# Substitutions in a nanobody against prefoldin subunit 2

The starting design was a 120-residue nanobody modelled against prefoldin subunit 2 from leotiomyceta fungi. Its CDR3 loop lay along a target strand and reached onto a neighbouring helix. All structures and binding effects described here were computed, and none was measured in a laboratory.

Target sequence: MAEKALSAKKQQELQVQYSNYKDTLQAIAQKIGDVEQEGEEHKLVLETLTPLPGDRKCFRMINGVLVERTVSEVLPALQTNAEGLKKVLEDLVKQYRAKQEDMDKWKKKNNIQVVQQ

Starting nanobody: QWQLVESGGGLVQAGGSLRLSCTASGFTGDIAAMGWYRQTAGNEREWVALIIKSGIPFYADSVKGRFTISRDNAKNTVYLQMNSLKPEDTAVYYCTAGDSRLGVLLFSYWGQGTPVTVSS

The predicted pose of the binder on its target:
Amino acid sequence: MAEKALSAKKQQELQVQYSNYKDTLQAIAQKIGDVEQEGEEHKLVLETLTPLPGDRKCFRMINGVLVERTVSEVLPALQTNAEGLKKVLEDLVKQYRAKQEDMDKWKKKNNIQVVQQ
Amino acid sequence: QWQLVESGGGLVQAGGSLRLSCTASGFTGDIAAMGWYRQTAGNEREWVALIIKSGIPFYADSVKGRFTISRDNAKNTVYLQMNSLKPEDTAVYYCTAGDSRLGVLLFSYWGQGTPVTVSS
């Protein structure tokens, strides 16, 4: 009786732990996708603006206010954002791989077998 | 080829009105915005007004309440109604058109300009 009760309780604990691993990996994967999409949009805009004369006039929308700028004035922020997005992406990929390795070790330690349909 | 043709400039007394128009032709892509700049001798072009594809207008503080920009998408034409004109409004007025990405609007196409003189 005591062994069966511990086994059932242990199985429930393992199911909760597995669900937590899956949820964390899914959240990181979603963030990776979001960051990749934003990075691609910045890359396309930078490819358009970089070859233009720095004194070419343009506008920014800032909190509902339209502000006149030049290409040389808007490029630095866009470049900084694009560089920041690359660093965030690299860190998220490292987090994903580390978490996946942790889950694989946990599966092996607990003899977990997952059947997907 | 893109072409912007302006009309409606001239001489007017202070307090008077003028209506500028600009017709765009030869475009094969989307126009995100059209607008007006003005220039006095020896100075950089100064933004006056613009209107985006959705029809929302924007104005420089110096003309707000006196000027109205509007757009006829069927004719690819933008209008600038200028009321309560002041001698400070004397300039060559240029029509322009451009594209927008990531909240950055870039005007790449310009008309030849139409002179406006406001006498005191």
């Amino acid at each position: 009786m005591a062994e069966k009760a511990l086994s059932a309780k242990k199985q429930q604990e393992l199911q909760v732990q597995y669900s937590n691993y899956k949820d964390t990996l899914q959240a990181i994967a979603q963030k990776i996708g979001d960051v990749e999409q934003e990075g691609e949009e910045h890359k396309l805009v930078l490819e358009t603006l970089t070859p233009l004369p720095g004194d070419r006039k343009c506008f920014r929308m800032i909190n509902g206010v339209l502000v006149e700028r030049t290409v040389s004035e808007v490029l630095p922020a866009l470049q900084t954002n694009a560089e920041g997005l690359k660093k965030v992406l690299e860190d998220l990929v490292k987090q994903y791989r580390a978490k996946q390795e942790d889950m694989d070790k946990w599966k092996k330690k607990n003899n977990i077998q997952v059947v997907q349909q | 080829q893109w072409q912007l043709v302006e009309s409606g400039g001239g001489l007017v007394q202070a307090g008077g009105s003028l209506r500028l128009s600009c017709t765009a032709s030869g475009f094969t892509g989307d126009i995100a915005a059209m607008g007006w700049y003005r220039q006095t001798a020896g100075n950089e072009r100064e933004w006056v007004a613009l209107i985006i594809k959705s029809g929302i207008p924007f104005y420089a503080d110096s003309v707000k309440g006196r000027f109205t920009i509007s757009r006829d998408n069927a004719k690819n034409t933008v209008y600038l109604q200028m009321n309560s004109l002041k001698p400070e409004d004397t300039a060559v007025y240029y029509c322009t058109a451009g594209d927008s990405r990531l909240g950055v609007l870039l005007f790449s196409y310009w008309g030849q300009g139409t002179p406006v003189t406001v006498s005191s």

Numbering runs sequentially along each chain rather than by an antibody scheme. In CDR3, G103 and L105 formed backbone hydrogen bonds with target M61 and F59, respectively, while R101, L102 and L106 met the helix. Binder W47, L50, F58 and F107 covered the hydrophobic patch formed by target F59 and L66.

Each round altered the baseline, meaning the best design so far, and only improvements were carried forward.

## Round 1: L50Y

Binder L50, in CDR2, rested against target F59 and L66. Against the baseline, the L50Y variant lost on predicted affinity. Its position on the target was uncertain, but tyrosine may have been too bulky or polar for this patch.

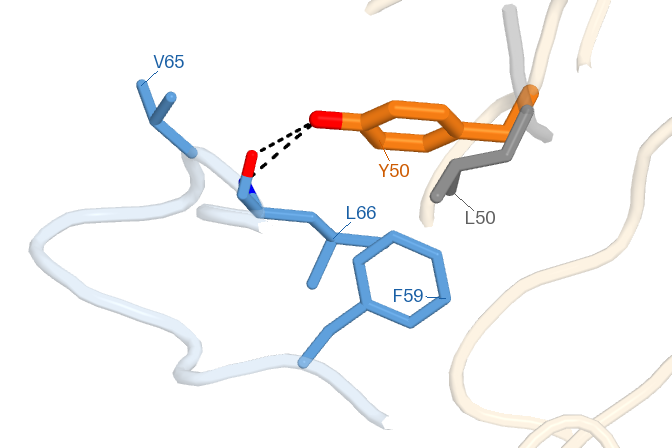
L50Y near target F59, V65 and L66, with the old side chain gray, the new one orange and target residues blue. These views use one predicted model apiece and draw its polar contacts as dashes; a bond that most other predictions lack is treated as absent in the text.

## Round 2: F107M

Binder F107, in CDR3, touched target F59. Once F107M was in the sequence, predicted affinity was about unchanged. Methionine held no steady contact, suggesting that the ring was not essential.

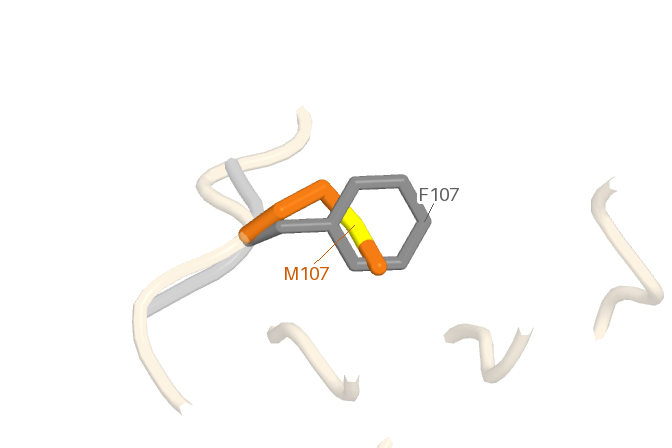
F107M with the old binder laid onto the new pose and no target residue close enough to draw.

## Round 3: L102M

Binder L102 sat against E41, H42 and V45 on the target helix. The binder with L102M was predicted to roughly match the baseline. Methionine reached the same residues, apparently serving as an equivalent hydrophobic filler.

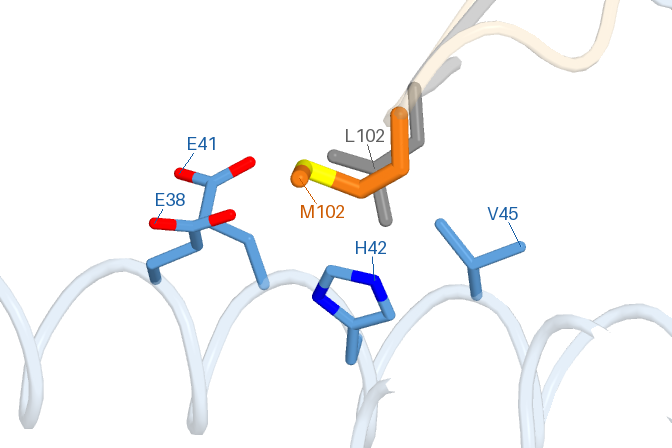
L102M beside target E38, E41, H42 and V45.

## Round 4: L105Y+L106V

Binder L105 met target F59 through both backbone and side chain, and L106 touched target L49. Against the baseline, the L105Y+L106V variant essentially tied on modelled affinity. Those contacts survived, Y105 also reached target M61 and L66, and binder V104 shifted from target R60 to V74. Broader contact brought no evident benefit.

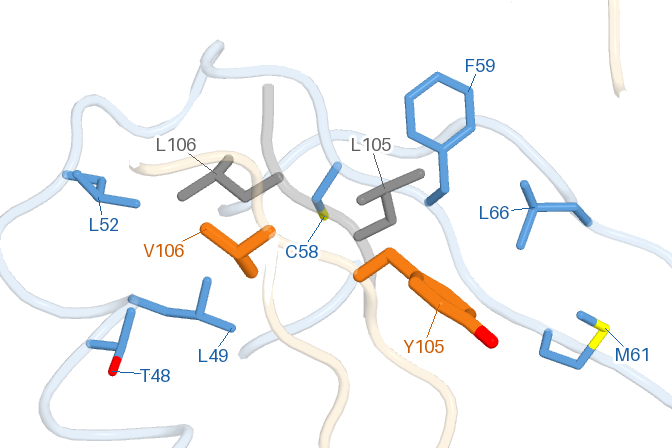
L105Y+L106V among target T48, L49, L52, C58, F59, M61 and L66.

## Round 5: L102V

The leucine against target E41, H42 and V45 was shortened to valine. With L102V in the sequence, computed affinity was higher, and this became the baseline. Valine kept the same partners, while binder V104 moved from target R60 to L78. The compact side chain may have let the loop settle onto a more hydrophobic surface.

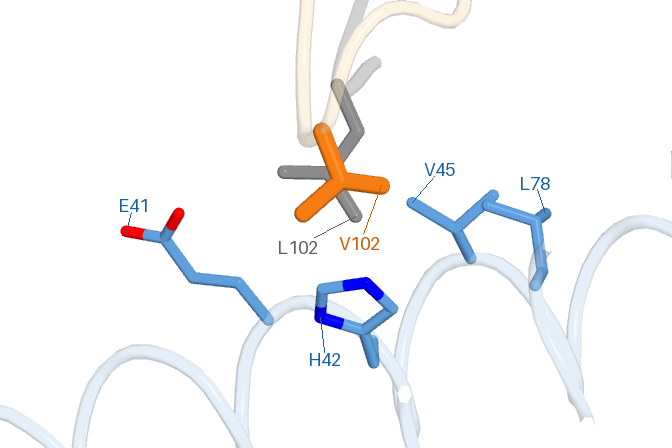
L102V beside target E41, H42, V45 and L78.

## Round 6: V102Q+G103Y

Binder V102 lay on the helix, and G103 bonded to the backbone of target M61. The binder with V102Q+G103Y was predicted to underperform the baseline. Q102 added a hydrogen bond to target H42, and Y103 added side-chain contact with M61. Burying a polar group or losing glycine's flexibility could have outweighed these gains, but the two effects could not be separated.

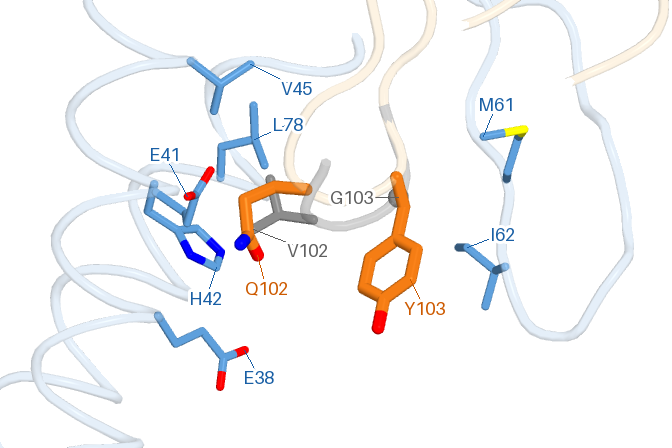
V102Q+G103Y with target E41, H42, V45, M61 and their neighbours.

## Round 7: L105I

Binder L105 leaned on target F59 and bonded to its backbone. Against the baseline, the L105I variant roughly tied on predicted affinity. Isoleucine kept only the backbone bond, which was probably the more important interaction.

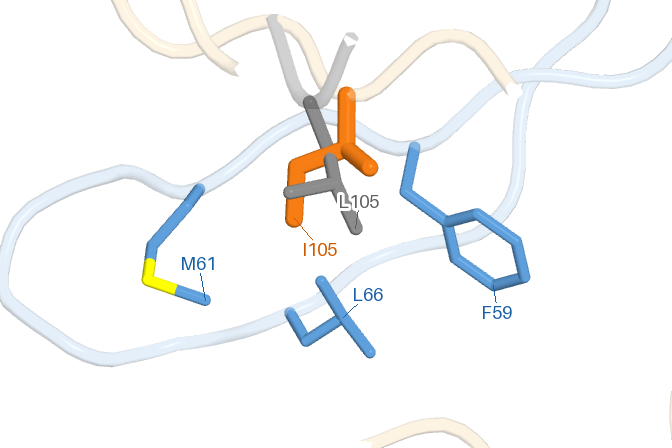
L105I near target F59, M61 and L66.

## Round 8: L105W

The same leucine on target F59 became tryptophan. Once L105W was in place, expected affinity was far lower. No reliable bound arrangement emerged. Since tyrosine had been tolerated alongside L106V, the larger double ring may have exceeded the available space.

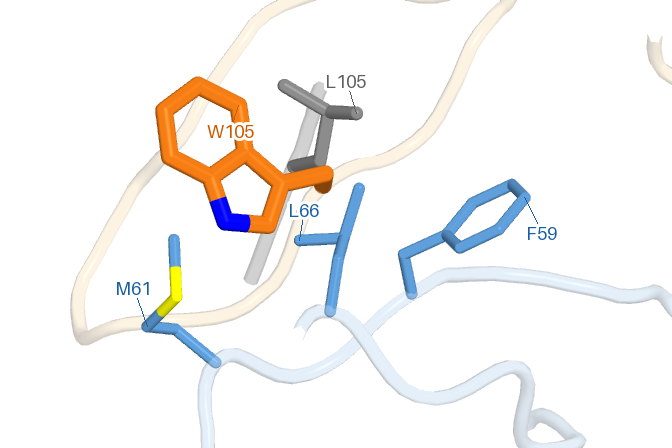
L105W near target F59, M61 and L66.

## Round 9: R101A

Binder R101 lay against target V45. The binder with R101A was predicted to outbind the baseline and replaced it. Alanine only grazed V45, and a contact between binder I52 and target M61 disappeared, so the contacts did not explain the gain.

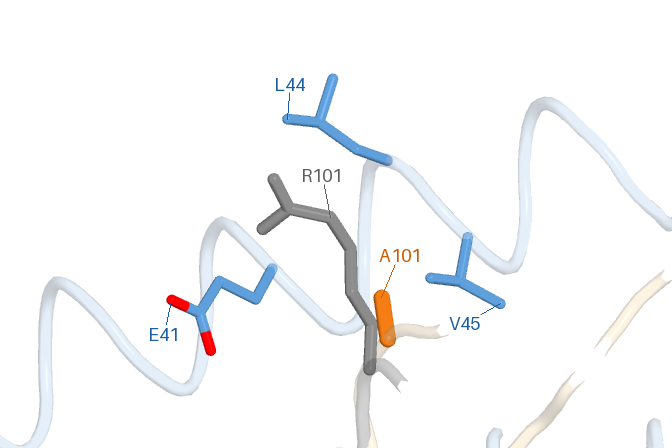
R101A beside target E41, L44 and V45.

## Round 10: V102W+G103L

Binder V102 touched target E41, H42 and V45, while G103 paired with target M61. Against the baseline, the V102W+G103L variant lost heavily on predicted affinity. It could not be placed with confidence, perhaps because the enlarged loop no longer fitted between helix and strand.

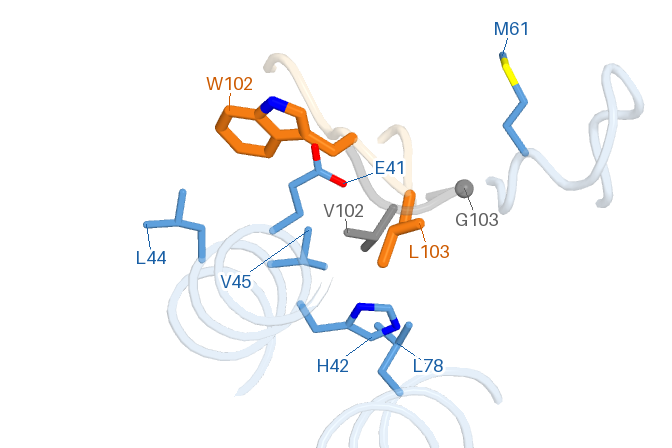
V102W+G103L among target E41, H42, L44, V45, M61 and L78.

## Round 11: A32P+A101R

Binder A32, in CDR1, had no steady target contact, and A101 brushed target V45. With A32P+A101R in the sequence, modelled affinity was lower. Proline made no steady contact either, arginine met target L44 and V45, and binder F58 lost a contact with target M61. The result agreed with round 9, though it did not isolate arginine as the cause.

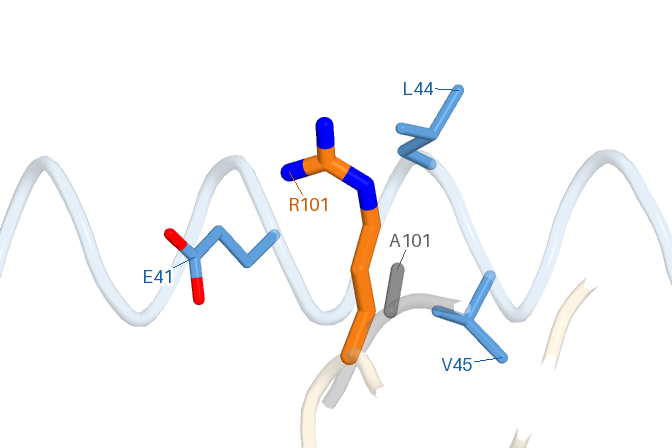
A101R beside target E41, L44 and V45.

## Round 12: L105I

Binder L105, still against target F59, became isoleucine again, now with A101 present. The binder with L105I was predicted to be about level with the baseline. As before, the backbone bond persisted without the side-chain contact.

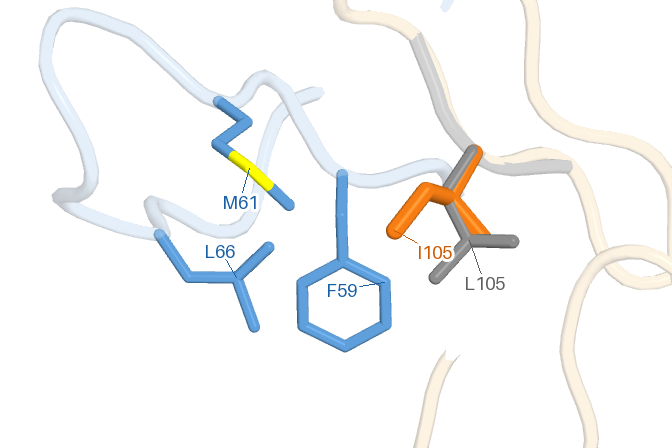
L105I with target F59, M61 and L66.

## Round 13: S100N

Binder S100, in CDR3, had no consistent target partner. Against the baseline, the S100N variant lost on computed affinity. Asparagine reached target M61, and the G103 backbone bonded to target R60. However, binder F58, V104 and L106 lost contact with target M61, C58 and L52, respectively, and binder E44 approached target D55. Poorer packing and repulsion between these acids may explain the loss.

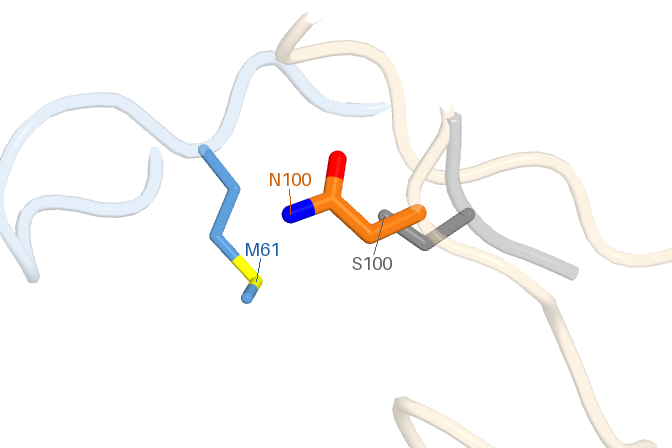
S100N near target M61.

## Round 14: G103M

Binder G103 paired with target M61 through backbone alone. Once G103M was in the sequence, predicted affinity was far lower. The complex had no dependable geometry, suggesting that a side chain here disturbed the loop's fit.

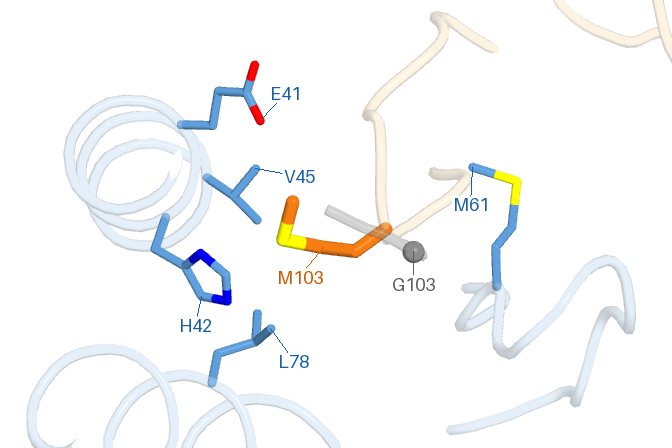
G103M among target E41, H42, V45, M61 and L78.

## Round 15: A32P+L105I

Binder A32 lacked steady contact, and L105 rested on target F59. The binder with A32P+L105I was predicted to outbind the baseline, and both substitutions were kept. P32 still had no steady partner, I105 retained only the backbone bond, and binder I52 regained target M61. Because L105I alone had been neutral, proline probably contributed, perhaps by stiffening CDR1, either independently or together with isoleucine.

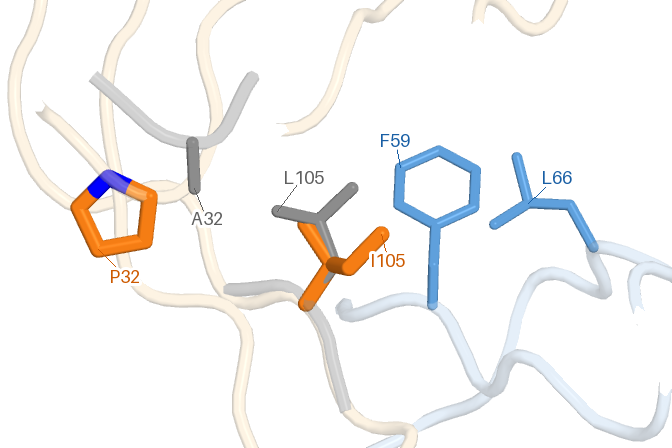
A32P+L105I with target F59 and L66.

## Round 16: A101R

Binder A101 made only glancing contact with target V45. Against the baseline, the A101R variant about tied on predicted affinity. Arginine lay against V45 and formed a salt bridge with target E41, while binder I52 lost target M61. These changes may have cancelled, and exposed salt bridges often contribute little.

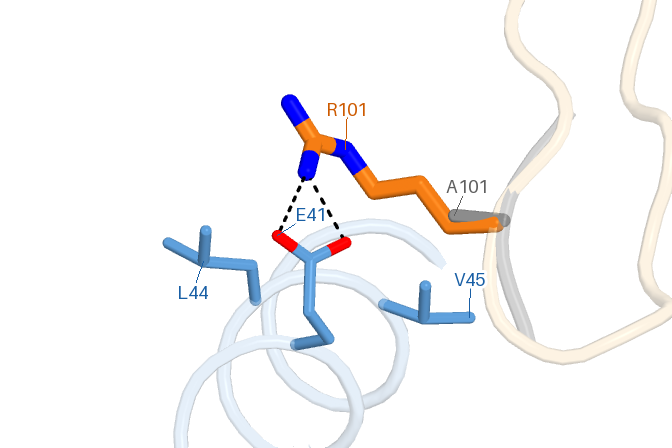
A101R near target E41, L44 and V45.

## Round 17: G103F

Binder G103, the backbone partner of target M61, became phenylalanine. With G103F in place, expected affinity was far lower. The bond survived and the ring touched M61, but binder I52 lost its contact there. The ring may have displaced I52 or strained a backbone shape suited to glycine.

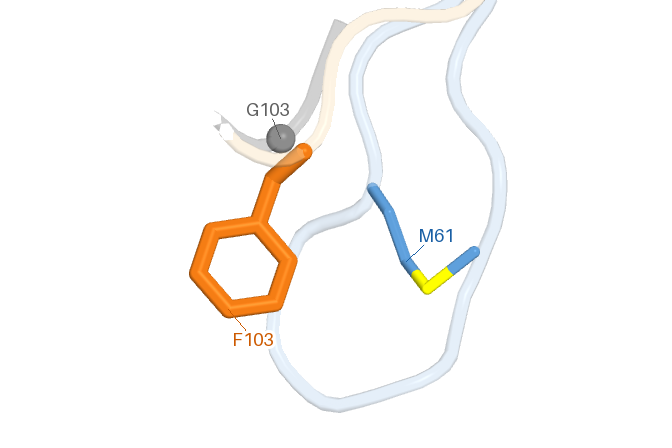
G103F beside target M61.

## Round 18: V102D+G103L

Binder V102 sat on target E41, H42 and V45, next to G103's bond with target M61. The binder with V102D+G103L was predicted to underperform the baseline by a wide margin. D102 lost the helix packing and lay near the like-charged E41, while L103 kept the bond and pressed on H42 and V45. Binder V104 moved from target L78 to V45, binder I52 lost M61, and binder S108 bonded to target R56. Repulsion and crowding were both plausible causes.

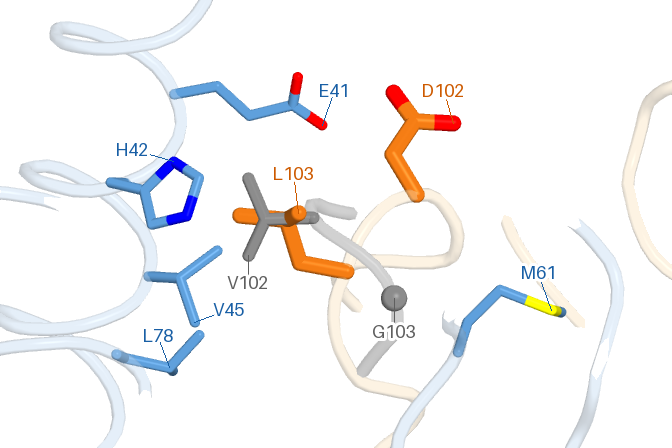
V102D+G103L among target E41, H42, V45, M61 and L78.

## Round 19: S100N

Binder S100, still without a steady contact, became asparagine, now alongside P32 and I105. Against the baseline, the S100N variant roughly tied on modelled affinity. Asparagine only skimmed target M61, without the rearrangement of round 13, so its effect seemed to depend on the surrounding sequence.

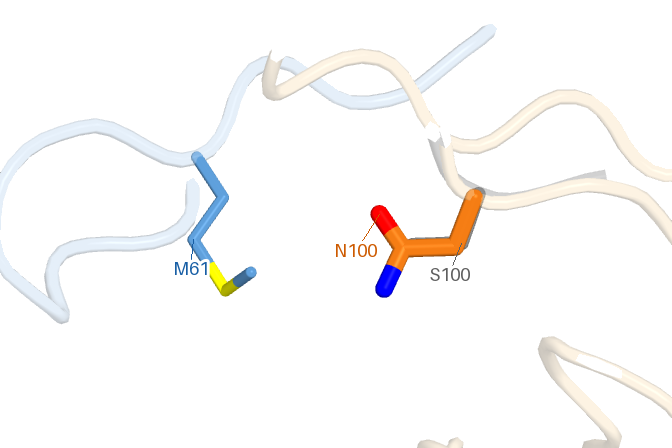
S100N beside target M61.

## The design with A32P+R101A+L102V+L105I

The best design was the baseline set in round 15. Its predicted binding was far better than that of the start, with moderate confidence in the modelled interface.

Final nanobody: QWQLVESGGGLVQAGGSLRLSCTASGFTGDIPAMGWYRQTAGNEREWVALIIKSGIPFYADSVKGRFTISRDNAKNTVYLQMNSLKPEDTAVYYCTAGDSAVGVILFSYWGQGTPVTVSS

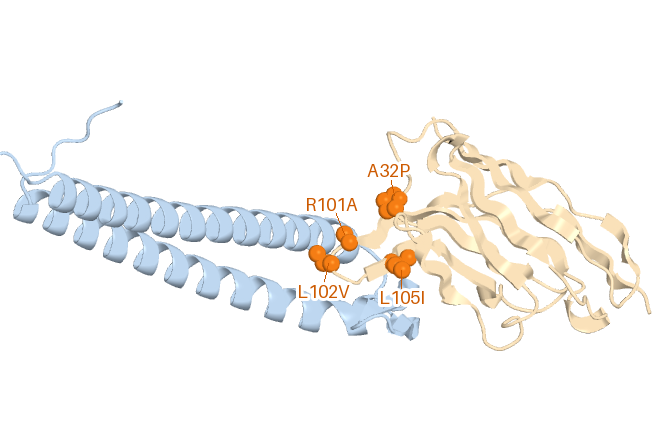
The whole final complex, with the target pale blue, the binder pale orange and side chains that differ from the start as orange spheres.

## What this target wants from a binder

The predictions favored a CDR3 whose backbone at 103 and 105 paired with target M61 and F59. Hydrophobic side chains surrounded that pairing. Binder W47, L50, I52, F58 and F107 covered target F59, M61 and L66, while binder V104 met target C58 and L78, and binder L106 met target L52 and R56.

Glycine at 103 was the clearest preference, since every variant replacing it fared worse. Compact, hydrophobic valine did best at 102. Alanine at 101 and serine at 100 were at least as good as arginine and asparagine, respectively. Position 105 accepted leucine or isoleucine, and proline at 32 was favored in combination with I105.

The predictions argued against tyrosine at 50, tryptophan at 105 and added bulk at 103. Polar, acidic or very large residues at 102 were also suspect, although they were tried only alongside substitutions at 103. Overall, preserving the loop's close fit appeared to matter more than adding contacts.